Researcher: The target is a bacterial protein containing a blue (type 1) copper domain. Its sequence is: MKKLTIILFFLLISFSQNTFASNCDINLEADGMMQYSVKNIEIDSSCSSVVINLKNTGTLDVSLAGHNIVISKKSDFNYLTSIVNPSYGIETGYLPEDSKVIYKTKFLGPNETLALNVDPKKFTKGEEYTFWCSFLGHWGVMNGNFSVK

The starting design, a 92-residue minibinder, is: DDLLDFAGGENGIGLSPEDYEFFRRVDEIDIESDNPKARHLAEIIRALKRKLREMRERPGEISEEEREEVRRQLRFRFRAKKQMLDEALAAQ

This is the structural model for those sequences.
Amino acid sequence: MKKLTIILFFLLISFSQNTFASNCDINLEADGMMQYSVKNIEIDSSCSSVVINLKNTGTLDVSLAGHNIVISKKSDFNYLTSIVNPSYGIETGYLPEDSKVIYKTKFLGPNETLALNVDPKKFTKGEEYTFWCSFLGHWGVMNGNFSVK
Amino acid sequence: DDLLDFAGGENGIGLSPEDYEFFRRVDEIDIESDNPKARHLAEIIRALKRKLREMRERPGEISEEEREEVRRQLRFRFRAKKQMLDEALAAQ
């Protein structure tokens, strides 16, 4: 019988699911390795307003590796990524005004920050939402779960 | 443009052989020029290639963190290009 020696691989996977960002004032980092600092954002419906403070900690110019946050229903993700268009410009997050975009921000360059005010009443408890980066080539890895409690 | 030349040692950026072969294969295929998303992606890839060339020419001036940033950005941009190419083929 072969001995199973591939136990170490499970340790790397289990840590990514334990990060929480749940309160009325949320800090979110997006780094040069194309990672958000958390995989899950949970906002509290009791907050009259939520602030998401986004910071880009990467070093590459916004024209090469900009970061932002887009919040949408998870079911709308494939549609919204299909309509991303750089001709809309950096200030728009490359997205048009579309009712399926609940929130979006401009792209940030290195060390830039932005405060996004989020109204919990725009979300339905139990509905699946996602937050993601709309920069070309980023959203395949830069996406996470967004929910209201 | 030989920006993807995988030179070992201190002057290279250390592309894995797997990444190098993937980038080379995808880079050889032209992106359709009348698609604004495809055009912009090609511009980003071109700019990252220039950055890579700079790093190769000045190995002591660029940190390993900056090299890793460029490697990762190139990897995911070539993945995005591959996806566009596959979608274009499926539409034929």

Where does it sit?

Modeller: Its helices 2 and 3 cover a largely hydrophobic, loop-rich site including target M33, M34, L60, F135 and L136. All structures and outcomes here are computed, so experiments might show otherwise. Each candidate is compared with the reference, the best design so far.

Researcher: What about K to R at position 51 and R to A at position 77?

Modeller: Predicted binding is greatly improved, making this the reference. Position 51, on helix 2, hardly participates. On helix 3, A77 gives up hydrogen bonds to target L64, L136 and H138, yet binder L41 and V70 gain contacts with target L136 and L60, respectively. Removing the bulky arginine may let the helices settle, though neither swap is isolated.

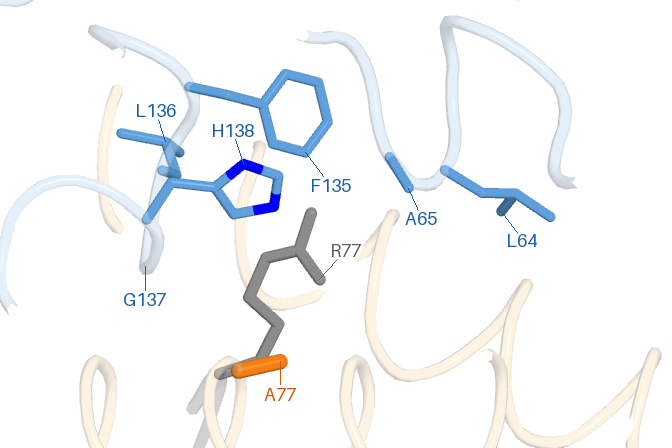
R to A at position 77 near target L64, L136 and H138, with the old side chain gray, the new orange and target residues blue. Here and below, any dashes link polar atoms that lie close in one sampled model; only those that persist from model to model count as bonds in the text.

Researcher: E to R at position 69, Q to E at 73 and M to A at 84?

Modeller: Predicted binding is sharply reduced, with no reliable placement. In the reference, helix 3's E69 hydrogen-bonds to target T59, an arrangement that a longer, positive arginine probably disrupts.

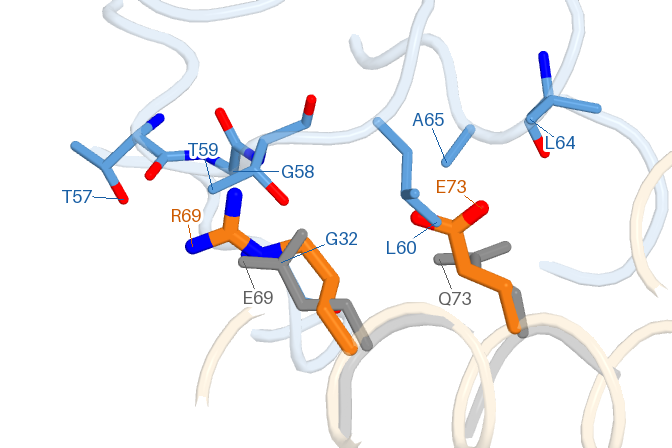
E to R at position 69 and Q to E at 73, overlaid on the earlier pose near target T59 and L60.

Researcher: P to Q at position 36, A to M at 47 and Q to V at 73?

Modeller: These greatly reduce predicted binding and leave the pose uncertain. Valine cannot reproduce Q73's hydrogen bond to target H138, although the two peripheral helix 2 swaps could also contribute.

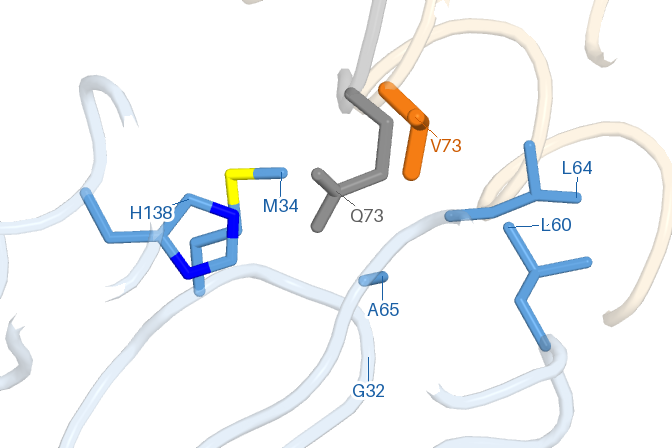
Q to V at position 73 near target M34, L60 and H138.

Researcher: L to R at position 41 and A to H at 80?

Modeller: Predicted binding is much reduced, without a dependable pose. Arginine puts charge where L41 meets hydrophobic target L136, and histidine might crowd target G137.

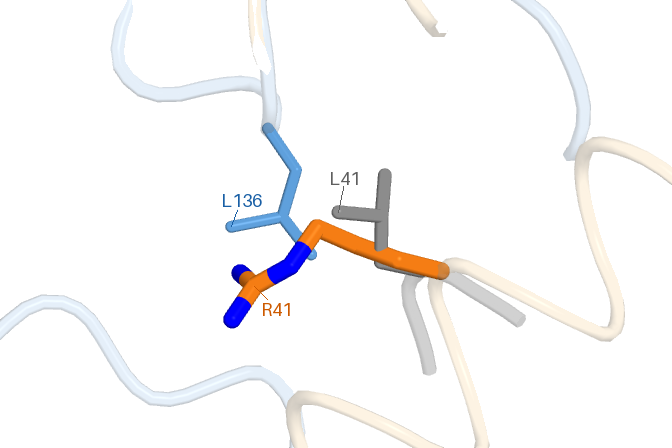
L to R at position 41, overlaid on the earlier pose beside target L136.

Researcher: A to E at position 7, Q to E at 73 and M to A at 84?

Modeller: Predicted binding is improved, and all three swaps enter the reference. E73 keeps the hydrogen bond to target H138 and now also packs against it, while E69 gains a hydrogen bond to target L60's backbone. Binder E7, in a loop, and A84, on helix 3, make no lasting contact. The last two swaps also accompany R69 above, pointing to that arginine as the earlier problem.

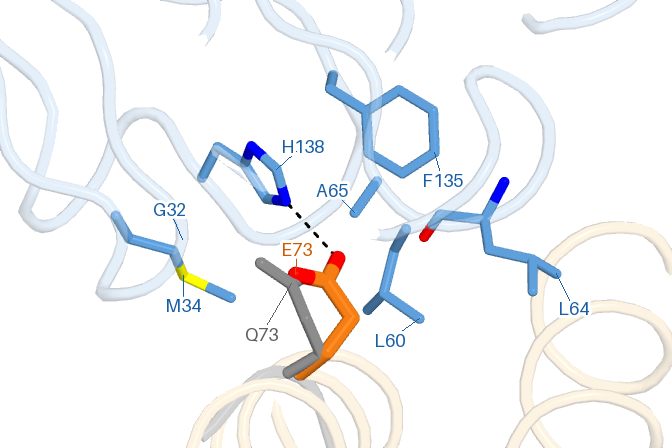
Q to E at position 73 near target M34, L60 and H138.

Researcher: K to A at position 37, L to I at 41 and F to I at 76?

Modeller: Predicted binding is strongly reduced. Both isoleucines still touch the target, but A37, on helix 2, loses lysine's hydrogen bond to target V84's backbone and its contact with target L136. That is a plausible cause.

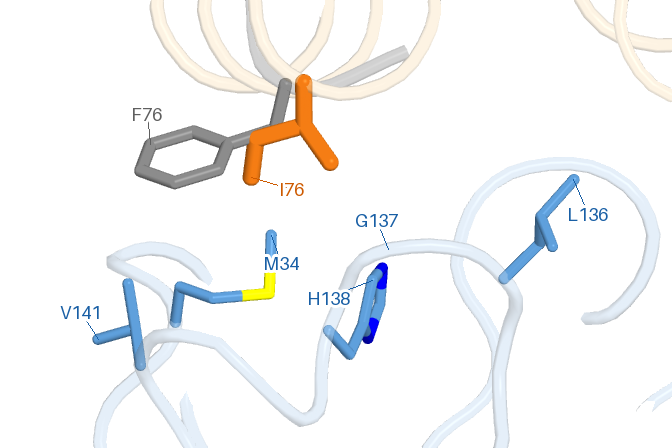
F to I at position 76 near target M34, G137 and V141.

Researcher: E to Q at position 65 and E to V at 66?

Modeller: The pair greatly reduces predicted binding, leaving no trustworthy pose. These helix 3 glutamates scarcely engage the target, so contacts do not explain it.

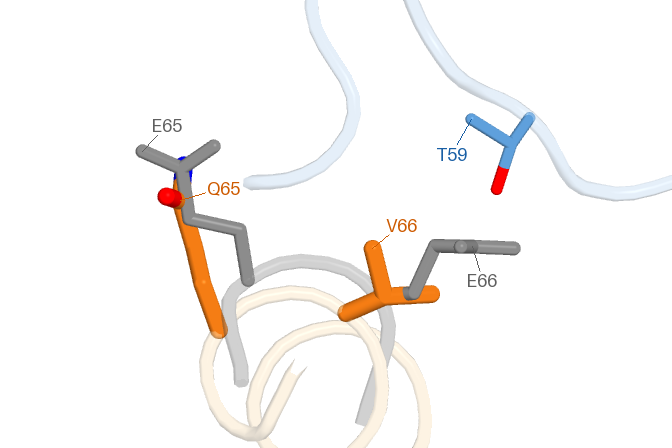
E to Q at position 65 and E to V at 66, overlaid on the earlier pose near target T59.

Researcher: I to V at position 44 and E to Y at 69?

Modeller: Predicted binding is heavily reduced, and placement is uncertain. Valine shortens helix 2's reach toward target F135, while bulky tyrosine probably cannot copy glutamate's hydrogen bonds to target T59 and L60.

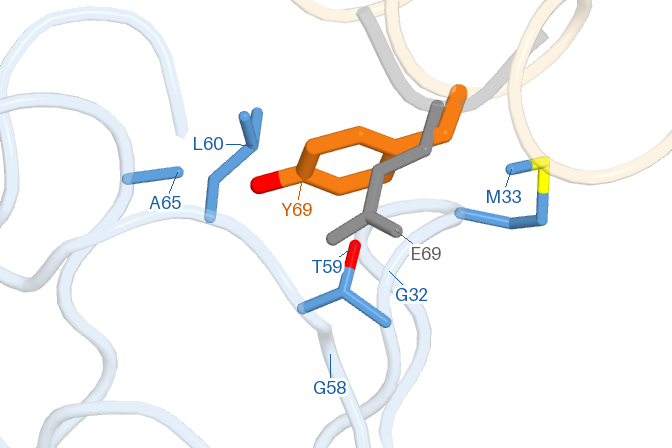
E to Y at position 69, overlaid on the earlier pose near target T59 and L60.

Researcher: H to M at position 40, E to L at 69 and R to W at 72?

Modeller: Predicted binding is greatly reduced. M40, on helix 2, loses the hydrogen bond to target Y94, and L69 loses those to target T59 and L60. W72 retains one to target M33. Hydrophobic contact apparently cannot replace the missing polar links.

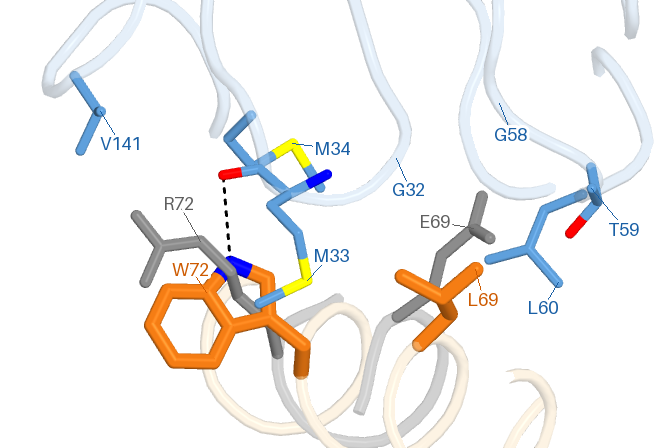
E to L at position 69 and R to W at 72 near target M33, T59 and L60.

Researcher: L to F at position 41 and E to I at 68?

Modeller: Together they sharply reduce predicted binding. F41 still meets target L136, and helix 3's I68 still meets target M33. Binder E73 stops packing against target H138, but the contacts hardly explain so large a loss.

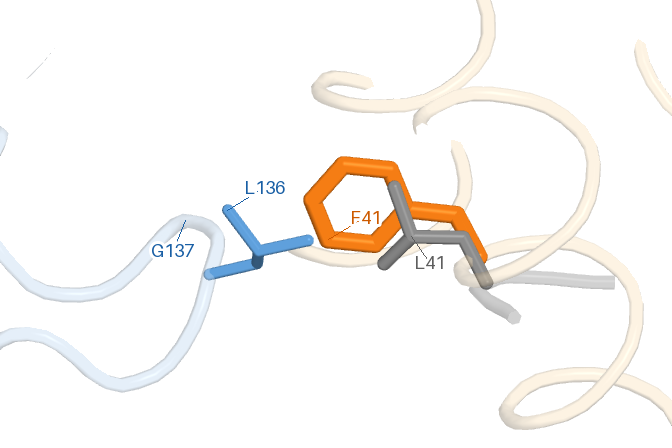
L to F at position 41 beside target L136 and G137.

Researcher: K to F at position 37, E to K at 66 and R to E at 72?

Modeller: Predicted binding is much reduced, and the binder shifts. F37 and E72 lose the hydrogen bonds to target V84 and M33, respectively, presumably because neither side chain can donate to a backbone carbonyl.

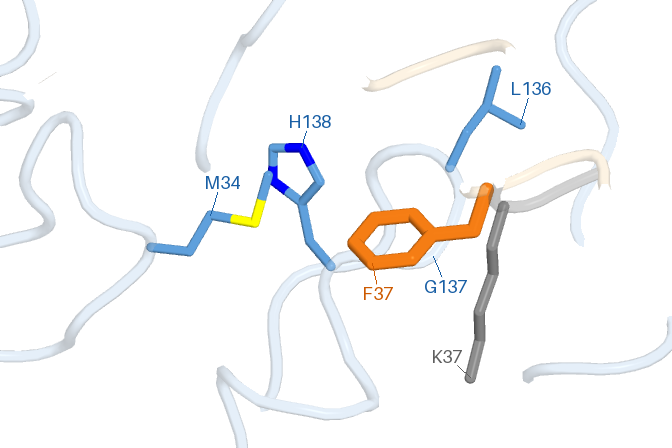
K to F at position 37 near target M34 and G137, with the old binder overlaid on the new pose.

Researcher: R to E at position 46, R to Q at 72 and F to I at 76?

Modeller: Predicted binding is essentially unchanged, so the reference stays. Position 46, on helix 2, lies outside the interface. Q72 touches target M33 without the hydrogen bond, and I76 still meets target M34. This tolerance suggests that the earlier I76 candidate suffers mainly from A37 or I41.

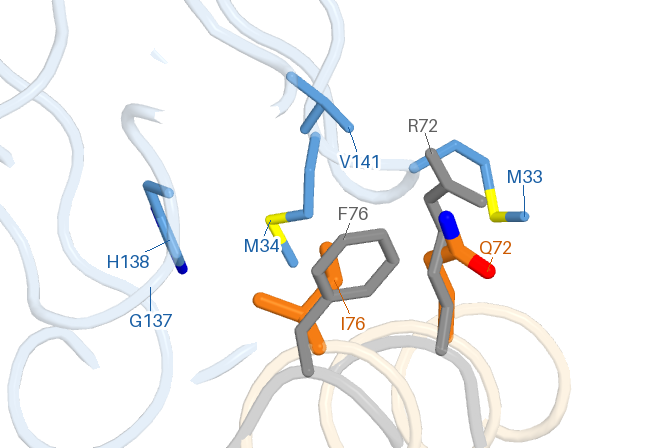
R to Q at position 72 and F to I at 76 near target M33, M34 and V141.

Researcher: E to L at position 73 and A to S at 80?

Modeller: Predicted binding is severely reduced, with no clear pose. Leucine, like valine, cannot hydrogen-bond to target H138. That seems the likelier cause, since binder A80 only grazes the target.

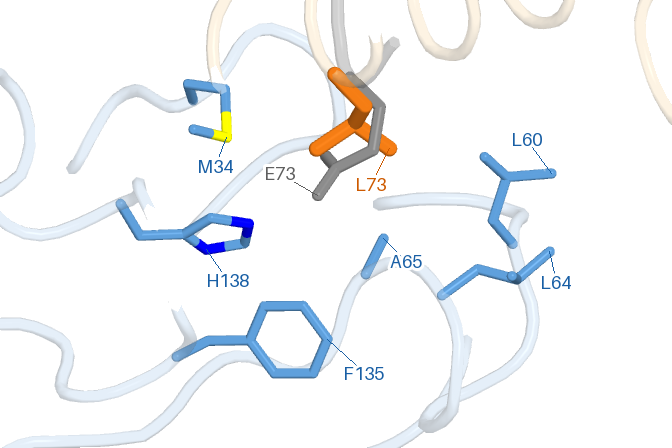
E to L at position 73 near target M34, L60 and H138.

Researcher: L to M at position 41 and F to K at 76?

Modeller: These strongly reduce predicted binding and leave placement unresolved. Lysine's charge probably suits hydrophobic target M34 and V141 poorly, and flexible methionine may fit target L136 less well.

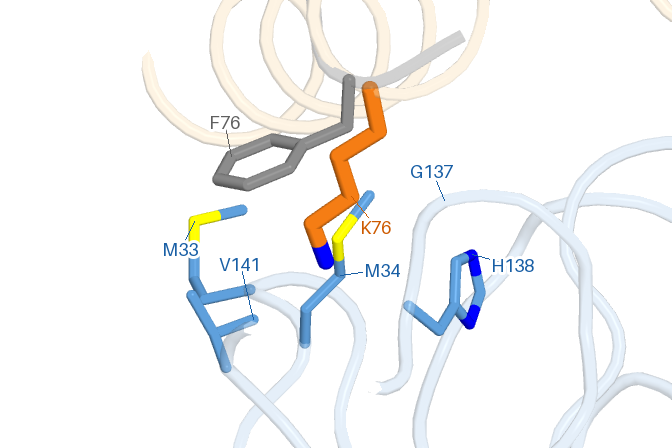
F to K at position 76, overlaid on the earlier pose near target M34 and V141.

Researcher: E to F at position 65 and F to T at 76?

Modeller: Predicted binding is greatly reduced, without a reliable pose. Small, polar threonine may cover target M34 and V141 poorly, though both candidates that replace binder E65 fare badly.

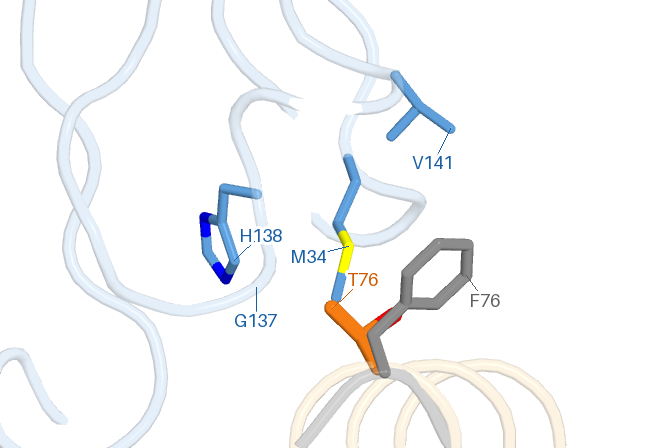
F to T at position 76, overlaid on the earlier pose near target M34 and V141.

Researcher: E to D at positions 66 and 69, and A to V at 80?

Modeller: Predicted binding is sharply reduced. V80, on helix 3, reaches target M34, but neither aspartate holds a contact. D69 keeps glutamate's charge while being one carbon shorter, suggesting that reach matters there.

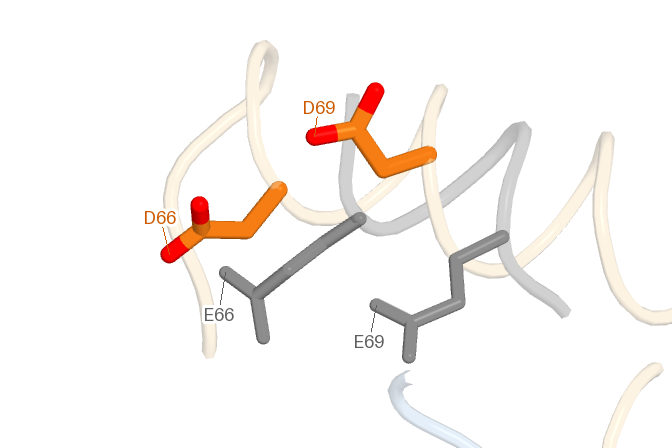
E to D at positions 66 and 69, with the old binder overlaid on the new pose and no target residue close enough to draw.

Researcher: P to G at position 36 and F to M at 76?

Modeller: The pair greatly reduces predicted binding, and the pose is uncertain. Glycine may loosen helix 2, or methionine may fit target M34 and V141 less snugly than the ring.

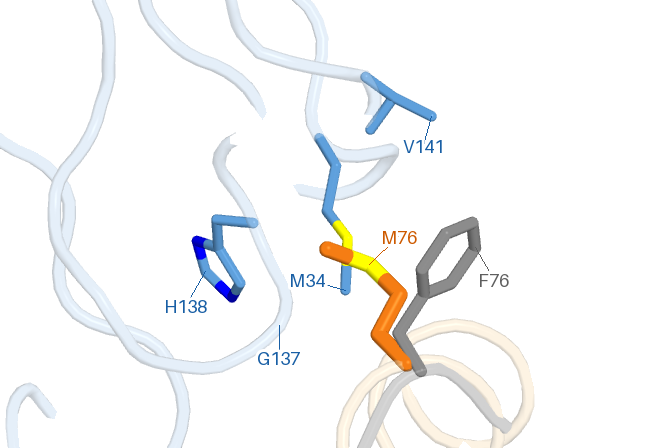
F to M at position 76, overlaid on the earlier pose near target M34 and V141.

Researcher: Which design is best overall?

Modeller: The one carrying E7, R51, E73, A77 and A84. Its predicted binding is greatly improved over the start, and its interface is confidently modelled. Its sequence is: DDLLDFEGGENGIGLSPEDYEFFRRVDEIDIESDNPKARHLAEIIRALKRRLREMRERPGEISEEEREEVRRELRFAFRAKKQALDEALAAQ

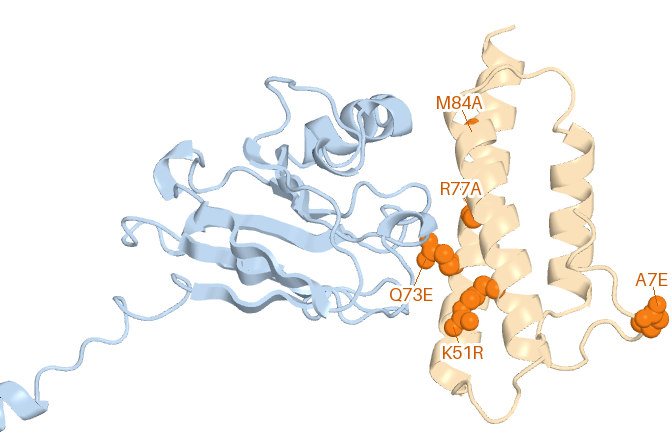
The final complex, with the target pale blue, the binder pale orange and side chains that differ from the start as orange spheres.

Researcher: What does this target want from a binder?

Modeller: The predictions favor hydrophobic packing held by well-placed hydrogen bonds. On helix 3, that means E69 reaching target T59 and L60, E73 pairing with target H138, and phenylalanine, or perhaps isoleucine, at 76 against target M34. Position 72 appears to accept arginine or glutamine, and a small residue seems to suit 77.

On helix 2, they favor K37 and H40 hydrogen-bonding to target V84 and Y94, with aliphatic L41, I44 and L48 against target L136, F135 and L64, respectively.

They argue against shortening E69 or reversing its charge, nonpolar residues at 37, 69 or 73, and polar or charged ones at 41 or 76. Since every candidate combines swaps, these individual preferences remain inferences.